# Side-chain swaps in a nanobody against a HEAT repeat protein

A binder at this site has to cover exposed aromatic and aliphatic side chains while accommodating the acidic and basic groups between them. The surface is mostly helical, with a short loop, and belongs to a HEAT repeat domain-containing protein from Pseudomonadota.

Target sequence, possibly a single domain: MKLNAWNEIVSGLSNPDVTTCVEAASRLHASAAPEDIPRLLSLLDSDDFFVREAAAWPLAELAGPVALPQLLKAYQRGFEEGHDNDGFSAALLEIPALFGPEATRAIASFAATVEGKIKGHALWLLEFCDKDGEAGSSGG

Starting nanobody: QVQLVESGGGLVRTGGSLRLSCAASGSVSGIALMKWYRQAPGLQREWIATINSLGLVDYASSVEGRFTGSRENEETVYLYLNNLEPEDTAVYYCEVFIALTRQSYWGQGTQVTVSS

Co-folded model of the target and the binder:
């Protein structure tokens, strides 16, 4: 995405008008491409929950298995700030849906390296994954 | 198609405790998120806790340390309300959120009243 289009979208995400925010999130999701992954990761560090949630959708679809640490950190932060996280939960489920066995391997590997609530979230995602990527029940 | 029944509310004195229950019927997957909310008169509904299929609980900061959520099985969760204060007076609601389909099902709520 060109920088001026990016800046326009990000400005819209912080707009106090709800319709403008929702339209900006939709444009981000529809327009984001692989070259935007570093910028999407930066949006996951925003203090604004809506900005983090809006970034989670395209990032999960473009690079979900690789971005698991950043996605789950932002997911947990939403709960800590008092949000029910329903939109973020739905965004995370795109990862097992789109990446198949790659998601299974990435989520299982990540869950083995973390503890606490982050591990619990990773294990929750793993329940939606194809079993072929875990124990190699049909070969590995 | 999911029906939820909350129970366990009532009148209790400040410092008291209650156990709320939520029982789901219908096509509830064990992977659904079961959640607790409350709504005091004249206020917006407040998210309290989310309990995932593995029993991991996330709490709102307003209740953390005083309330404990647990999941007995795919269809039943509890919320243990401890050290209750008059500000905890509300109708408490259970929700089942099916993240795969983005569908929510709500119970009718159970009243908790905390007297001074």
């Amino acid at each position: 995405m060109k920088l001026n289009a990016w800046n326009e979208i990000v400005s819209g995400l912080s707009n106090p008008d709800v319709t403008t925010c929702v339209e900006a999130a939709s444009r981000l999701h529809a327009s984001a491409a692989p070259e935007d992954i570093p910028r999407l990761l930066s949006l996951l560090d925003s203090d604004d929950f809506f900005v983090r949630e809006a970034a989670a959708w395209p990032l999960a679809e473009l690079a979900g298995p690789v971005a698991l640490p950043q996605l789950l950190k932002a997911y947990q932060r939403g709960f800590e700030e008092g949000h029910d996280n329903d939109g973020f939960s739905a965004a995370l489920l795109e990862i097992p849906a789109l990446f198949g066995p790659e998601a299974t391997r990435a989520i299982a590997s990540f869950a083995a390296t973390v503890e606490g609530k982050i591990k619990g979230h990773a294990l929750w995602l793993l329940e939606f994954c194809d079993k072929d990527g875990e124990a190699g029940s049909s070969g590995g | 198609q999911v029906q939820l029944v909350e129970s366990g509310g009532g009148l209790v004195r400040t410092g008291g405790s209650l156990r709320l229950s939520c029982a789901a019927s219908g096509s509830v997957s064990g992977i659904a998120l079961m959640k607790w909310y409350r709504q005091a008169p004249g206020l917006q509904r407040e998210w309290i806790a989310t309990i995932n299929s593995l029993g991991l609980v996330d709490y709102a900061s307003s209740v953390e340390g005083r309330f404990t959520g647990s999941r007995e099985n795919e269809e039943t969760v509890y919320l243990y309300l401890n050290n209750l204060e008059p500000e905890d007076t509300a109708v408490y609601y259970c929700e089942v959120f099916i993240a795969l389909t983005r569908q929510s099902y709500w119970g009718q709520g159970t009243q908790v009243t905390v007297s001074s």

Both chains are numbered sequentially, without an antibody numbering scheme. Every swap is in the nanobody, and each design is compared with the incumbent, the best so far. All structures and binding effects are computed estimates, untested by experiment.

## 1. N52->D

The CDR2 swap N52->D is predicted to destabilize the complex severely. N52 rests against target W124, and the variant has no reliable pose. Aspartate keeps the shape but adds a negative charge beside an aromatic ring, which may be costly in this setting. The starting design remains the incumbent.

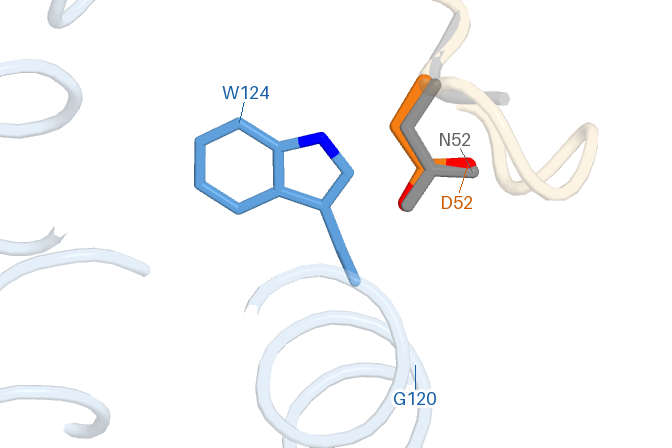
N52->D on the incumbent's pose near target G120 and W124, with the old side chain gray, the new one orange and target residues blue. Here and below, any dashes link polar atoms that lie close in one sampled model; the description keeps to bonds found in a majority of the models.

## 2. S53->R, Y59->D, A99->G

Combining S53->R and Y59->D in CDR2 with A99->G in CDR3 ranks far worse. In the incumbent, S53 hydrogen-bonds to target E127, Y59 grazes target F79, and A99 sits against target L93 and W124. Arginine could in principle pair with the glutamate, but no dependable pose emerges. Losing alanine's methyl group is one possible cost among several.

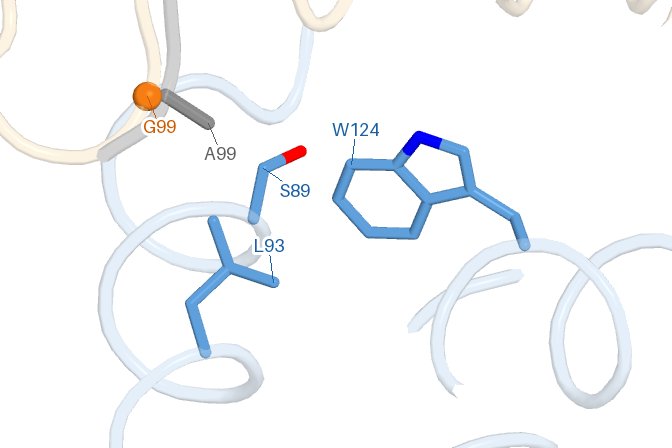
A99->G on the incumbent's pose, with target S89, L93 and W124.

## 3. T50->S, N52->L, F97->H

The design carrying T50->S, N52->L and F97->H is predicted to bind much worse. The original residues touch target F79, W124 and D86, respectively. Serine removes a methyl group, leucine removes a polar amide, and histidine shrinks the CDR3 ring. With the binding geometry unresolved, the loss cannot be assigned to any one swap.

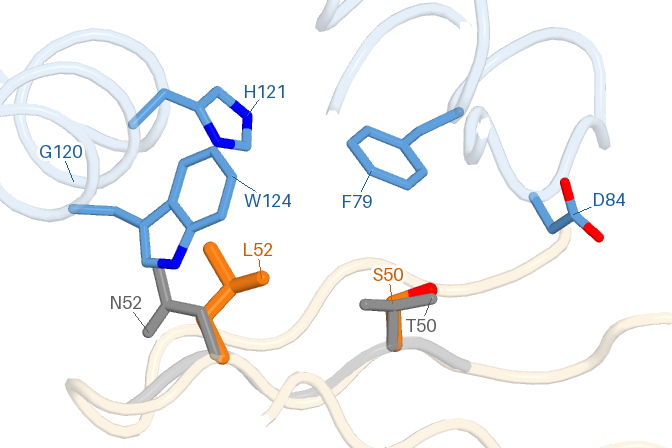
N52->L and T50->S on the incumbent's pose, with target F79, D84, H121 and W124.

## 4. T50->N

On its own, T50->N is expected to reduce affinity sharply. This CDR2 threonine lies against target F79, whereas the asparagine variant cannot be placed with confidence. A compact, branched side chain may fit beside the ring better than a more polar amide does.

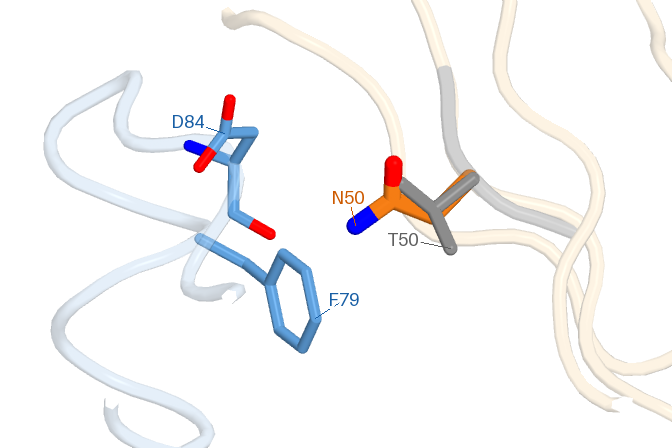
T50->N on the incumbent's pose, with target F79 and D84.

## 5. L33->Y, F97->G, R102->N

Together, L33->Y, F97->G and R102->N are predicted to impair binding greatly. L33 in CDR1 contacts target W124, while F97 and R102 in CDR3 contact target D86 and A90. The swaps add bulk at the tryptophan and strip it from CDR3. Either change could spoil the fit, but the uncertain pose does not distinguish them.

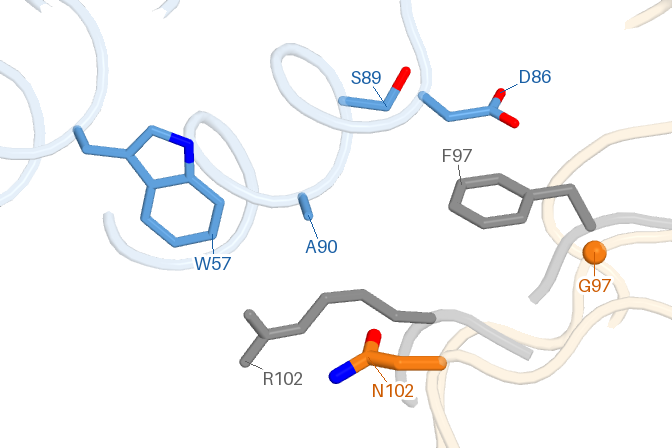
R102->N and F97->G on the incumbent's pose, with target W57, D86, S89 and A90.

## 6. D58->L, Y59->M, R102->L

The swaps D58->L, Y59->M and R102->L rank far below the incumbent and give no trustworthy pose. D58 in CDR2 hydrogen-bonds to target Q76, forms a salt bridge with target K117 and touches target F79. Leucine can supply neither polar interaction, a plausible cost. The residues touching target F79 (Y59) and A90 (R102) change as well, so the cause stays open.

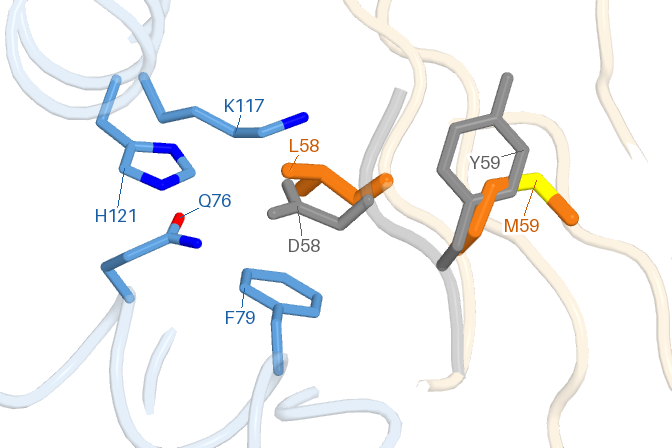
D58->L and Y59->M, with target Q76, F79, K117 and H121.

## 7. R102->F

R102->F alone is predicted to destabilize the complex strongly. The arginine lies against target A90, and the phenylalanine design has no well-defined placement. That modest contact does not explain so large a loss, although the charge or flexibility of arginine may matter.

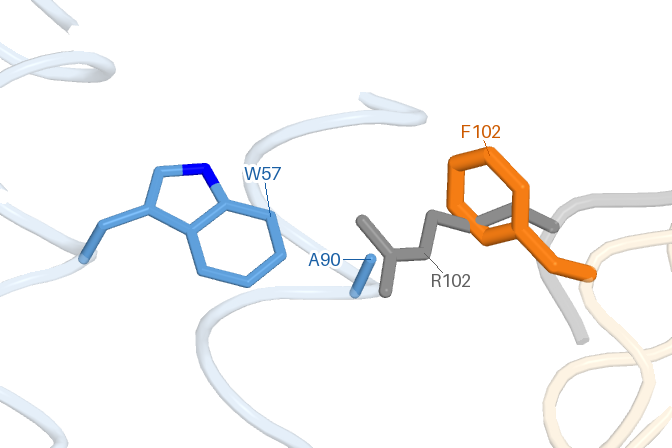
R102->F on the incumbent's pose, with target W57 and A90.

## 8. L33->K, E95->L, L100->V

With L33->K, E95->L and L100->V, the nanobody is predicted to bind far worse. E95 in CDR3 sits near the like charge of target D86, so leucine might relieve repulsion. However, the design also puts a charge where L33 meets target W124 and shortens the side chain touching target L93. The pose is unreliable, and any benefit at position 95 is hidden.

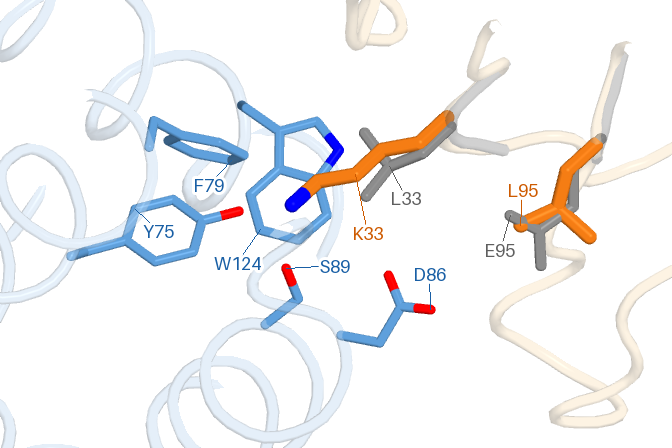
L33->K and E95->L on the incumbent's pose, with target F79, D86 and W124.

## 9. S53->K, L56->S, A99->L

A large drop in affinity is expected from S53->K, L56->S and A99->L, which yield no credible pose. Lysine replaces the serine bonded to target E127, and serine replaces the CDR2 leucine covering target K117, G120 and H121. The larger residue at position 99 may crowd target L93 and W124. Both shrinking and enlarging A99 have now fared poorly, though only alongside other swaps.

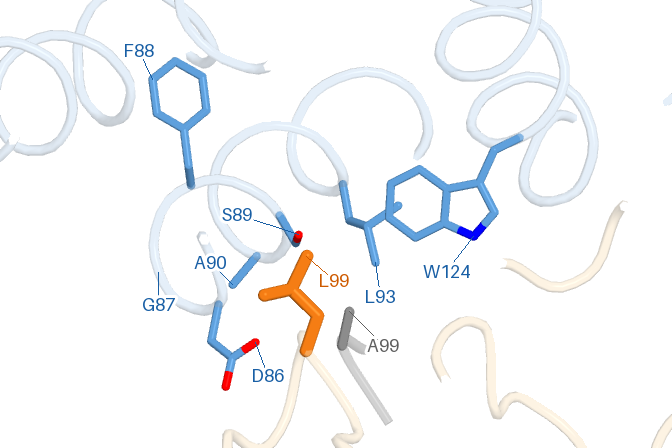
A99->L on the incumbent's pose, with target S89, A90, L93 and W124.

## 10. T50->Y, L54->M, L56->T

The CDR2 combination T50->Y, L54->M and L56->T ranks much worse, with an uncertain pose. Tyrosine needs far more room beside target F79, and methionine reshapes the contact of L54 with target L123 and E127. Threonine, like serine, offers less hydrocarbon than L56 to the helix around target G120. Any of these could contribute.

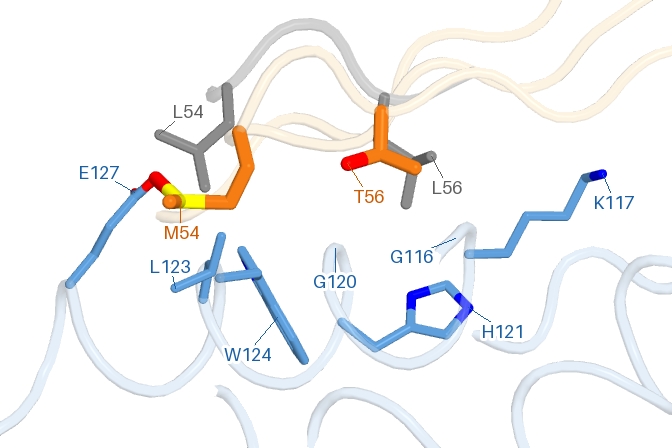
L54->M and L56->T, with target K117, G120, H121, L123 and E127.

## 11. F97->Q

The single swap F97->Q is predicted to impair binding severely. F97 rests against target D86, and the glutamine variant has no dependable placement. Since histidine and glycine also appear in poorly ranked designs, a large ring may be needed to fill this space or support CDR3.

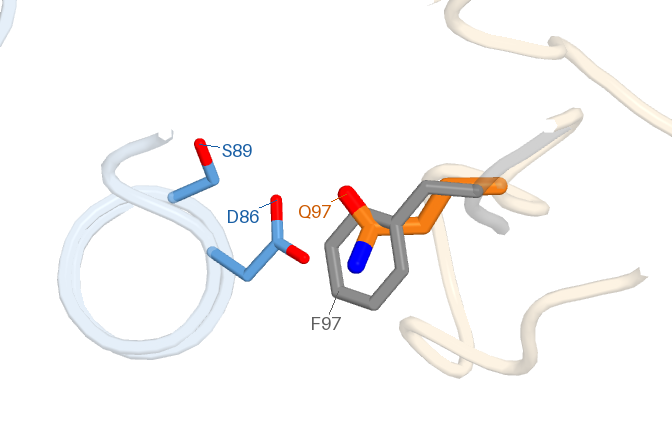
F97->Q on the incumbent's pose, with target D86 and S89.

## 12. D58->Q

D58->Q is predicted to improve binding. Glutamine gives up the salt bridge to target K117 but hydrogen-bonds to target Q76, K117 and H121 and still touches target F79. Its longer amide can both donate and accept hydrogen bonds, which probably suits this polar cluster. The backbone bond from binder V57 to target K117 is lost. This design becomes the incumbent.

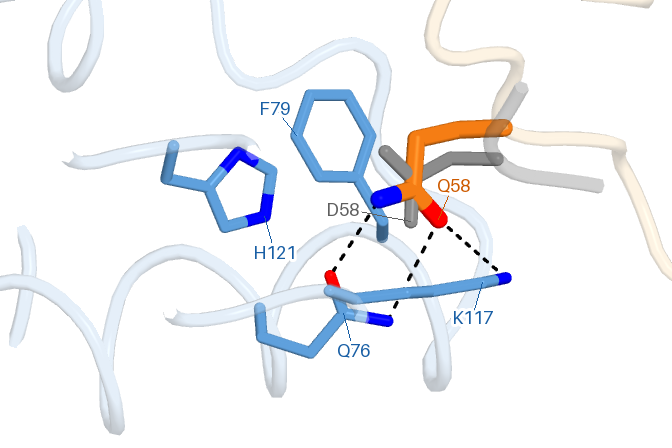
D58->Q, with target Q76, F79, K117 and H121.

## 13. V28->T, V57->T, F97->Y

Adding V28->T, V57->T and F97->Y is predicted to destabilize the complex greatly. In the new incumbent, V28 in CDR1 has no consistent target contact, V57 only brushes target K117, and F97 lies against target A90 and L93. Each swap introduces a hydroxyl with little change in size. No reliable pose results, and the old contacts do not explain the loss.

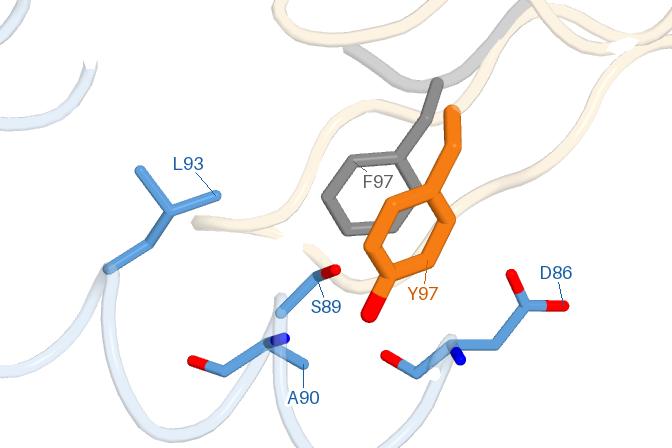
F97->Y on the incumbent's pose, with target D86, S89, A90 and L93.

## 14. S53->V, Q58->I, R102->M

The design with S53->V, Q58->I and R102->M is predicted to bind much worse and cannot be positioned reliably. S53 now only skims target W124, E127 and F128, but the other positions make polar contacts. Isoleucine cannot reproduce the hydrogen bonds of Q58. Methionine cannot replace R102, which here bonds to the backbone of target L93 and forms a salt bridge with target E94. These losses probably contribute, though neither is isolated.

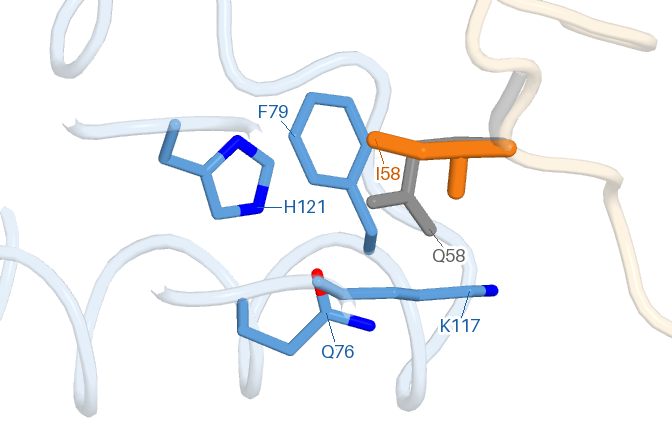
Q58->I on the incumbent's pose, with target Q76, F79, K117 and H121.

## 15. N52->D, V57->T, F97->Y

Together, N52->D, V57->T and F97->Y are expected to enhance affinity, and all are carried into the new incumbent. D52 retains the contact with target W124, Y97 retains those with target A90 and L93, and T57 restores the backbone hydrogen bond to target K117. Binder A32 loses its packing against target W124, as does binder T50 against target F79.

The restored bond may help, but no single swap can be credited. N52->D ranks far worse alone in the starting design, as do the other two when combined with V28->T. Their effects appear to depend on the surrounding sequence, in a way the contacts do not explain.

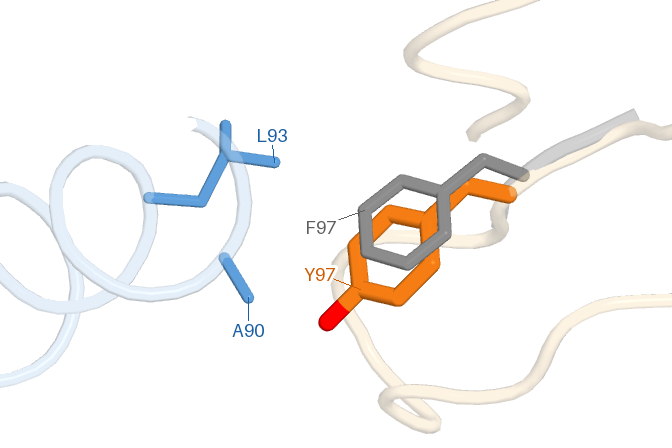
F97->Y, with target A90 and L93.

## 16. A32->F

A32->F in CDR1 ranks far worse, and the incumbent stands. The alanine hydrogen-bonds through its backbone to target W124 and touches target F128. The variant's pose is unresolved, but a phenyl ring may be too bulky for such a close approach.

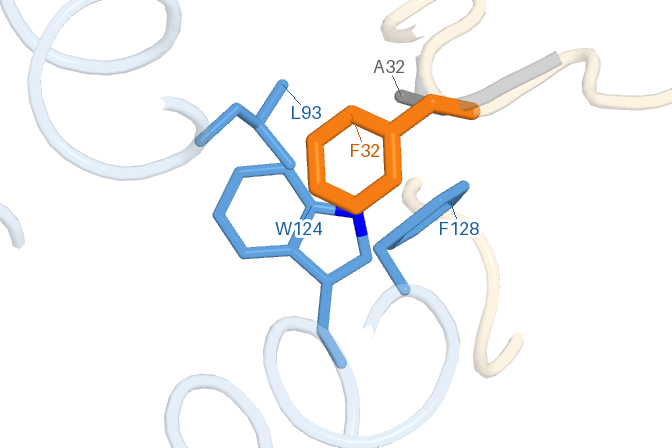
A32->F on the incumbent's pose, with target L93, W124 and F128.

## The best design and what the target favors

Design 15 is the best overall. It carries N52->D, V57->T, D58->Q and F97->Y, has a confidently modeled interface, and is predicted to bind far better than the start.

Its sequence: QVQLVESGGGLVRTGGSLRLSCAASGSVSGIALMKWYRQAPGLQREWIATIDSLGLTQYASSVEGRFTGSRENEETVYLYLNNLEPEDTAVYYCEVYIALTRQSYWGQGTQVTVSS

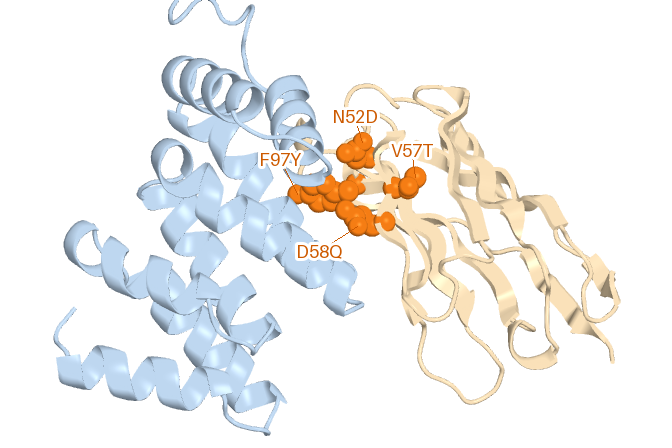
The whole final complex, with the target pale blue, the binder pale orange and side chains that differ from the start as orange spheres.

The predictions favor small or aliphatic side chains around target W124 and F128, supplied by binder A32, L33, L54 and A99. Binder D52 also fits against the tryptophan in this sequence. Binder L56 covers target G120 and H121, and a large aromatic ring at position 97 covers target A90 and L93.

Polar partners are favored around these patches. Glutamine at binder position 58, the only gain traced to one swap, bonds to target Q76 and K117, while the backbone of binder T57 also engages that lysine. Binder K35 and R102 pair with target D86 and E94. Framework Y37 and W47 meet the target loop around D84, although neither is varied. Binder E95 remains near target D86, and the value of removing that charge alone is unknown.

The clearest swaps to avoid, each tested singly, are A32->F, T50->N, F97->Q and R102->F. Aliphatic residues at position 58 also look unfavorable, though only combinations test them. N52->D shows that a swap disfavored alone can still belong to a better-ranked design.